Researcher: A loop methionine, with hydrophobic strands beside it, marks this site on the chloroplast 30S ribosomal protein S8 of Rhodosorus marinus.

The target sequence is: MRPPRMGKQMGFDHMSALLSRLNIAGRSGKATIKIPRSLEIQQTINVLLKEGFIRGVTPFGNGMYDHHYYKVHLKFDDKGLPVVKTARRISKPGRSIEVEIKYLPPCMNGLGIFLLKTRKYGVLSDKDARRLQADGELLGLVF

The starting 77-residue minibinder is: EKEEEEEEEERRRRRRRRRHRLFLFLLAAFENIFMGALQFANDGDERAPVDAFDSLFDPLLRFFDELNEREERERRQ

Here is the predicted structure of the unmutated complex.
Amino acid sequence: MRPPRMGKQMGFDHMSALLSRLNIAGRSGKATIKIPRSLEIQQTINVLLKEGFIRGVTPFGNGMYDHHYYKVHLKFDDKGLPVVKTARRISKPGRSIEVEIKYLPPCMNGLGIFLLKTRKYGVLSDKDARRLQADGELLGLVF
Amino acid sequence: EKEEEEEEEERRRRRRRRRHRLFLFLLAAFENIFMGALQFANDGDERAPVDAFDSLFDPLLRFFDELNEREERERRQ
Repeated sequence: MRPPRMGKQMGFDHMSALLSRLNIAGRSGKATIKIPRSLEIQQTINVLLKEGFIRGVTPFGNGMYDHHYYKVHLKFDDKGLPVVKTARRISKPGRSIEVEIKYLPPCMNGLGIFLLKTRKYGVLSDKDARRLQADGELLGLVF
Repeated sequence: EKEEEEEEEERRRRRRRRRHRLFLFLLAAFENIFMGALQFANDGDERAPVDAFDSLFDPLLRFFDELNEREERERRQ
């Protein structure tokens, strides 16, 4: 039996890992987290950056061109509290919740975001999905 | 017969969409209660409402998981 690829084990849910690591690192005051690279993770991180939940992202790995991870730089307010208060996974392997954007109210009256996996645009926030009228799978929420 | 299978599949899709809309209704109600709790929180109390949200969110997800598992068992029978 071959060992699985780094960060891509059979049945492993990288999205759940990302959201969980954001919560844990924020509560412990860690400045960065590492998460394996994938298209879905890349798209999610871009949404988080655009919406102001993280400070930034840099490639990470063994060399300049062999980057197998993202290093996500967490954001903290003036009081030292994490900007991401909670991040929850909703749809996962074995539970797929498909939503039509017209039935999806704003997350926490606009203070948070829903993460949607759309066919045409990839991972979007509910704000962008509403603007583009894109339905999709409700991946989770960030508040 | 093929027509019966297609009709049954359509009924399953309709039930699934209805369940997802129900989930969104419950999620919205849950968020409204949480936002109300945040409005009454004093300086530095934000953590308790967030912890309560996290604690109550898991039962909501488990309820929905139970509905999905029930449908999968019925499909196999």

How do they meet?

Modeller: The binder's first helix runs from target Ile97 to that methionine, Met108, and on to Phe143. Its second covers the strand around Arg88, offering acidic side chains to the target's arginines. All structures here are computed, and each effect comes from comparing predicted interfaces, with nothing measured. Each round is judged against the reference, the best design so far.

Researcher: What does binder Asp51 to Phe do?

Modeller: It ranks about level, so the reference stays. The second-helix aspartate forms a salt bridge with target Arg27, while phenylalanine finds no lasting partner. That bridge seems dispensable.

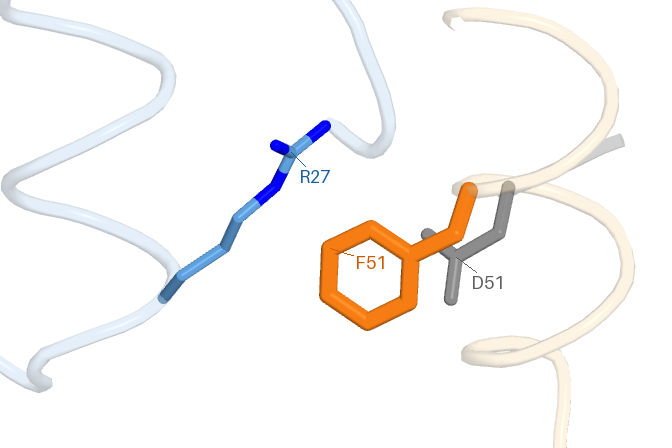
Asp51 to Phe near target Arg27, with the old side chain gray, the new one orange and target residues blue. In every panel, a dashed line is a polar contact in that particular model; some don't hold up in repeat predictions, and the text doesn't count them.

Researcher: And Phe23 to Tyr with Met35 to Lys, in the first helix?

Modeller: That is a far poorer predicted binder. In the reference, Phe23 rests on target Ile90 and Ile97, and Met35 on Met108. The variant cannot be placed reliably. Polar groups may suit these greasy patches badly, but either replacement could be responsible.

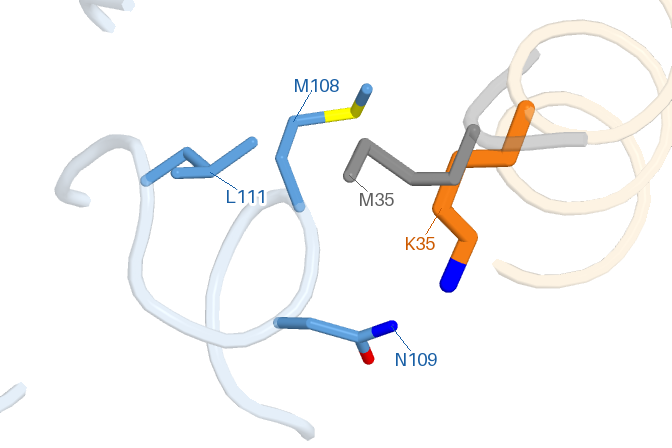
Met35 to Lys beside target Met108, Asn109 and Leu111.

Researcher: What about Phe64 to Trp?

Modeller: It is predicted to strengthen binding and becomes the reference. Late in the second helix, phenylalanine lies against target Arg95 and Ile97, whereas tryptophan only grazes Ile97. The contacts don't explain the gain.

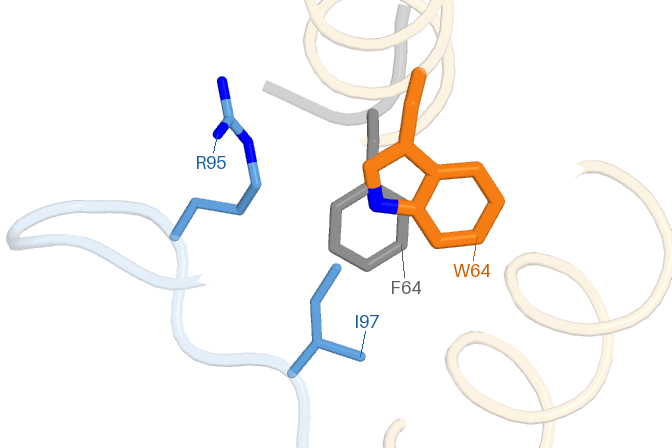
Phe64 to Trp beside target Arg95 and Ile97.

Researcher: Asp54 to Asn together with Pro59 to Gly?

Modeller: Predicted binding is essentially unchanged, and neither is kept. Asparagine preserves the hydrogen bond to target Thr86 but, being neutral, loses the salt bridges to Arg27 and Arg88. Position 59 makes no stable contact either way. The charge at 54 looks optional, unless the glycine masks a cost.

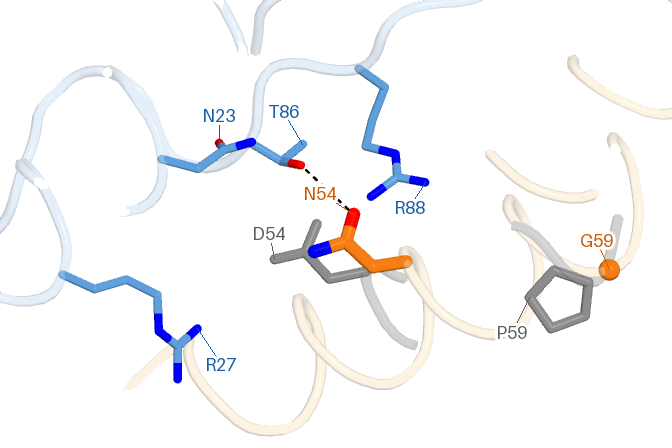
Asp54 to Asn and Pro59 to Gly, with target Asn23, Arg27, Thr86 and Arg88.

Researcher: How does Arg17 to Lys with Trp64 to Tyr fare?

Modeller: The pair ranks lower. Arg17, in the first helix, only brushes target Glu100, while lysine forms a salt bridge with it, and Tyr64 lies against Arg95 and Ile97. These closer contacts don't account for the drop, and neither replacement is isolated.

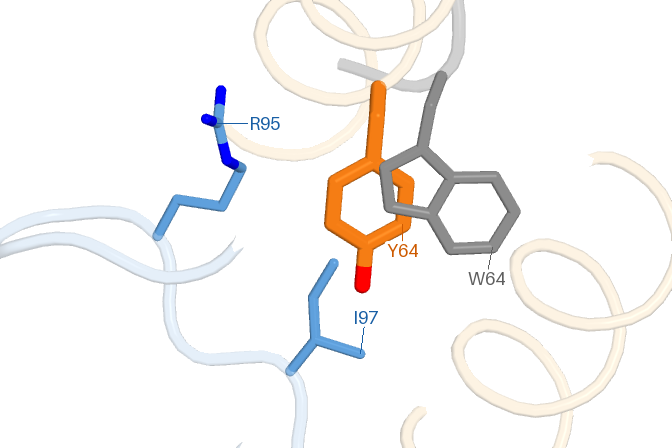
Trp64 to Tyr beside target Arg95 and Ile97.

Researcher: Leu24 to Phe plus Met35 to Trp?

Modeller: Together they are predicted to weaken binding greatly. Leu24 nestles among target Val99, Tyr103 and Leu104. Phenylalanine leaves Tyr103 and reaches Pro105, Phe114 and Leu138, while Trp35 adds Leu111 to Met108. Meanwhile binder His20 loses its hydrogen bond to the Ser96 backbone and its packing against Ile97 and Glu98. The added bulk may lever the first helix out of place.

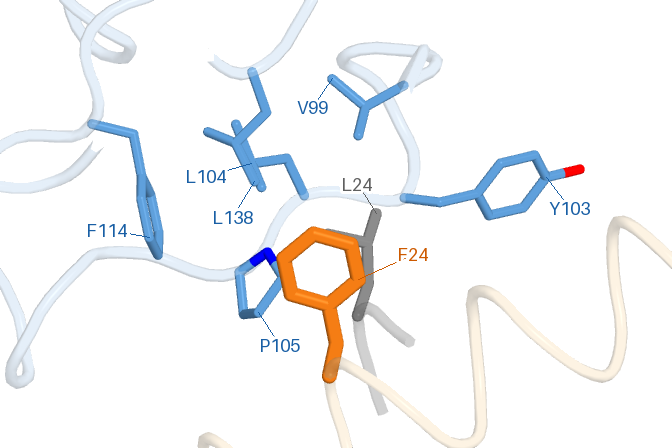
Leu24 to Phe among target Val99, Tyr103, Leu104, Pro105, Phe114 and Leu138.

Researcher: What happens with Phe34 to Tyr?

Modeller: The result is a poorer predicted binder. Both first-helix rings sit against target Met108 and Phe143, but with tyrosine, binder Leu38 leaves Phe143, and the salt bridges from binder Glu46 to Lys85 and Asp51 to Arg27 disappear. The hydroxyl is probably hard to accommodate in this hydrophobic spot.

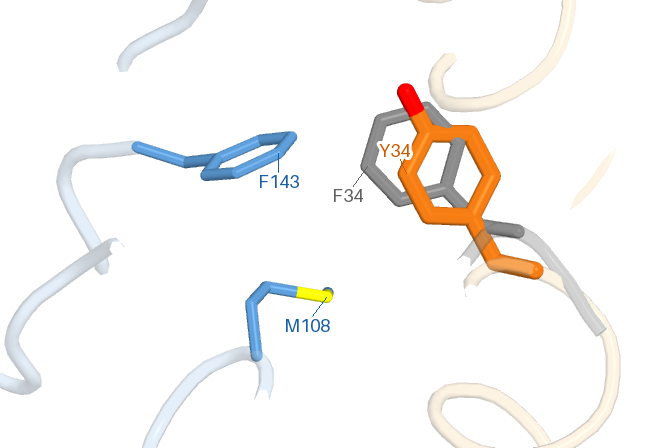
Phe34 to Tyr against target Met108 and Phe143.

Researcher: And Glu31 to Gln?

Modeller: The ranking holds about steady, so glutamate stays. From the first helix, both side chains lean on target Met108 and hydrogen-bond to its backbone. Glutamine also bonds to the Pro106 backbone and touches Cys107, without evident benefit. A negative charge seems unnecessary here.

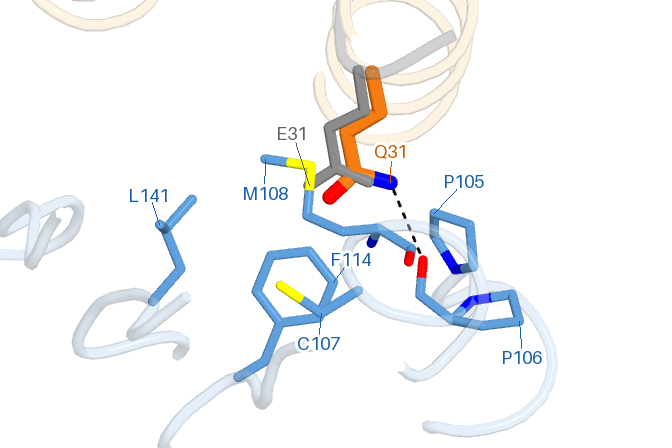
Glu31 to Gln with target Pro105, Pro106, Cys107, Met108, Phe114 and Leu141.

Researcher: Then Glu31 to Lys?

Modeller: Lysine ranks far lower. It still touches target Met108, but bonds to Asn109 instead of the Met108 backbone, and binder Leu38 slips off Phe143. Unlike glutamate and glutamine, its side chain cannot accept a hydrogen bond, which may be what this loop requires.

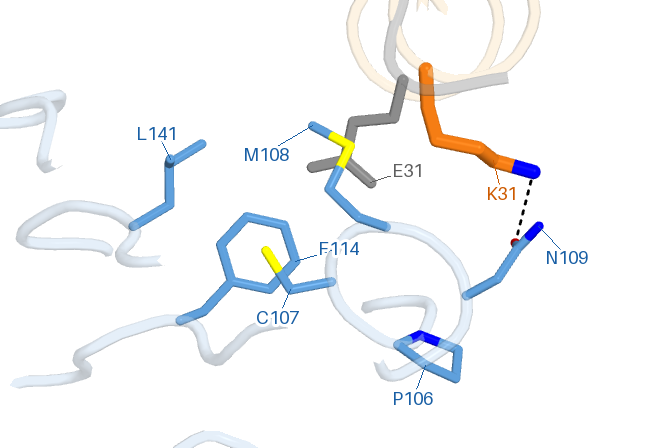
Glu31 to Lys with target Pro106, Cys107, Met108, Asn109, Phe114 and Leu141.

Researcher: What about Phe57 to Leu, in the second helix?

Modeller: Predicted binding weakens sharply. The ring spans target Arg88, Ile90 and Leu141, whereas leucine reaches only Arg88. Binder Phe53 also loses Thr86, and Leu24 loses Leu104. Leucine is presumably too small to cover this surface.

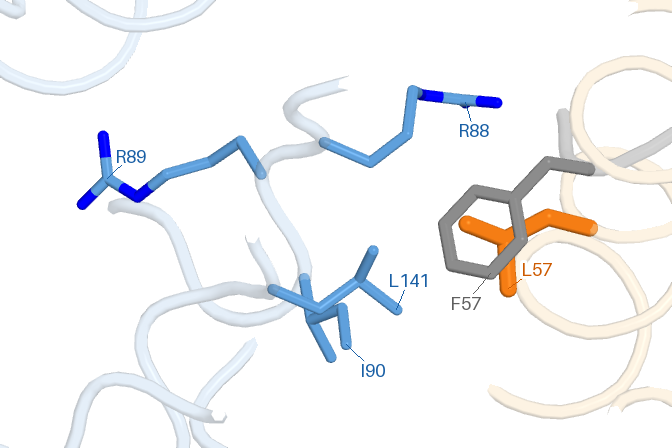
Phe57 to Leu near target Arg88, Arg89, Ile90 and Leu141.

Researcher: How does Glu31 to Asp compare?

Modeller: It ranks lower. Aspartate keeps the charge and the contact with target Met108, but lacks the backbone hydrogen bond. Being a carbon shorter, it probably cannot reach. With glutamine and lysine, this points to an acceptor of glutamate's length.

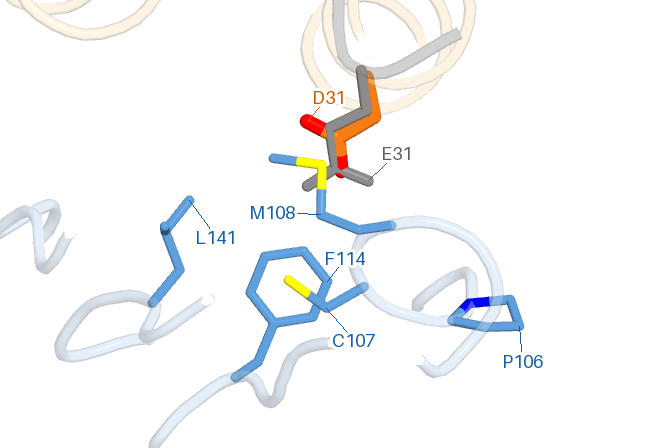
Glu31 to Asp with target Pro106, Cys107, Met108, Phe114 and Leu141.

Researcher: Arg21 to Trp?

Modeller: That makes a much poorer predicted binder. In the reference, this first-helix arginine lies along target Tyr103 and forms a salt bridge with Glu100. Tryptophan holds neither, and binder Leu24 loses Tyr103 and Leu104. A long, flexible side chain seems to fit here better than a rigid ring.

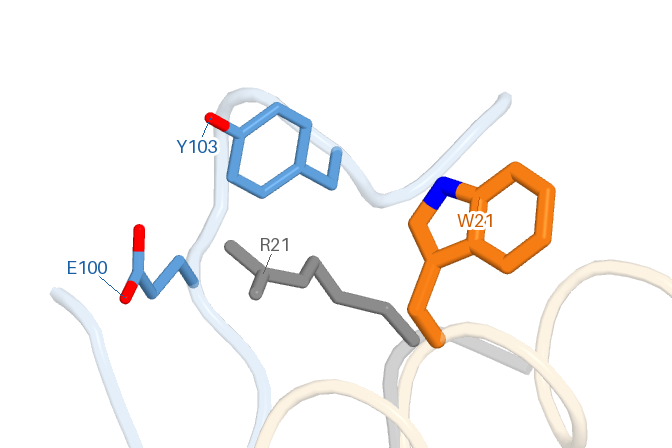
Arg21 to Trp near target Glu100 and Tyr103.

Researcher: And Phe23 to Leu with Phe25 to Arg?

Modeller: This design ranks higher, and both replacements join Trp64 in the reference. Leu23 keeps target Ile97 but gives up Ile90, and position 25 has no lasting target contact before or after. Binder Met35 gains Phe143 and Trp64 settles against Arg95 and Ile97, although Arg21 loses its Glu100 bridge and Leu27 leaves Phe114. The helices may seat better, but neither replacement can be credited alone.

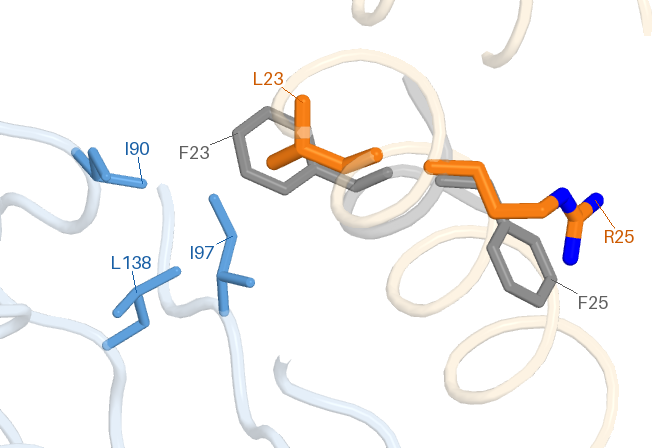
Phe23 to Leu and Phe25 to Arg, with target Ile90, Ile97 and Leu138.

Researcher: What does Asp58 to Pro do?

Modeller: It is predicted to weaken binding. The aspartate's salt bridge with target Arg88 gives way to a glancing contact. Proline also lacks the backbone hydrogen a helix normally uses, so lost charge and strain in the second helix could both contribute.

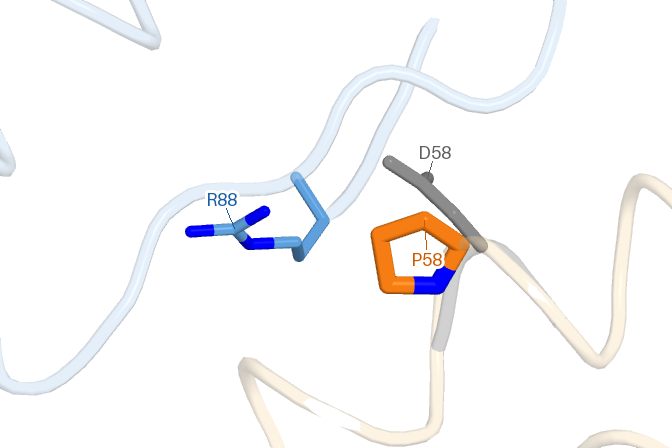
Asp58 to Pro beside target Arg88.

Researcher: How does Phe34 to Tyr do on this reference?

Modeller: Here it ranks far lower. The ring again keeps target Met108 and Phe143, but binder Met35 and Leu38 both lose Phe143, and Leu24 loses Tyr103. As before, the hydroxyl appears to unsettle the surrounding packing.

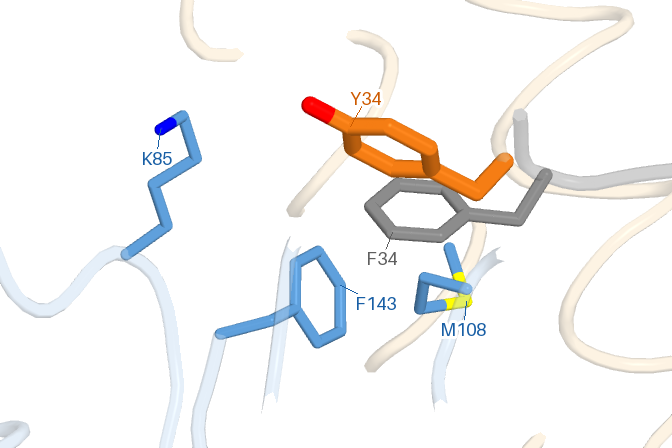
Phe34 to Tyr with target Lys85, Met108 and Phe143.

Researcher: And Leu24 to Ala with Phe34 to Arg?

Modeller: The combination is a poorer predicted binder, and it sits differently on the target. Alanine trades target Val99, Tyr103 and Leu104 for Pro105. Arg34 abandons Met108 and Phe143 and ends up near the like charges of Arg27 and Arg88, while binder His20 lets go of Ile97 and Glu98. Binder Arg16 gains Glu100 and Tyr103, apparently not enough to offset the lost hydrophobic packing. The two replacements' effects cannot be separated.

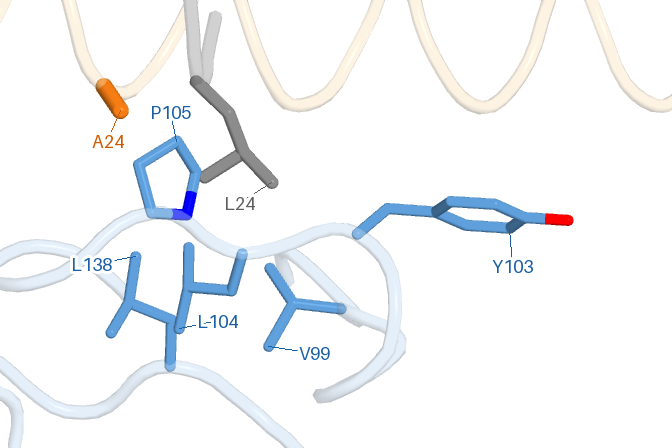
Leu24 to Ala among target Val99, Tyr103, Leu104, Pro105 and Leu138.

Researcher: Which design comes out best overall?

Modeller: The one carrying Phe23 to Leu, Phe25 to Arg and Phe64 to Trp. It is a far better predicted binder than the start, with a confidently modelled interface.

Its sequence is: EKEEEEEEEERRRRRRRRRHRLLLRLLAAFENIFMGALQFANDGDERAPVDAFDSLFDPLLRFWDELNEREERERRQ

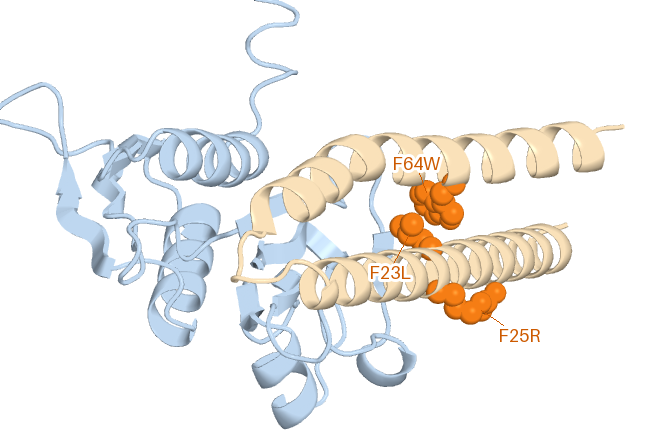
The final complex, with the target pale blue, the binder pale orange and side chains that differ from the start as orange spheres.

Researcher: So what does this target want from a binder?

Modeller: The predictions favor closely fitted hydrophobic side chains: binder Phe57 across target Arg88, Ile90 and Leu141, Phe34 against Met108 and Phe143, and Trp64 by Arg95 and Ile97. Leu24 and Met35 also appear well suited, as does Leu23 paired with Arg25, though these positions change only in pairs.

Among polar residues, they favor glutamate or glutamine at binder position 31 to reach the target's Met108 backbone, Arg21 along Tyr103, and Asp58 facing Arg88. Binder His20 keeps its backbone hydrogen bonds to Ser96 and Glu98 in the best design, while the charges at 51 and 54 seem to matter less.

They disfavor tyrosine at 34, leucine at 57, lysine or aspartate at 31, tryptophan at 21 and proline at 58. Extra contacts alone do not make a better predicted binder, especially when neighboring residues lose theirs.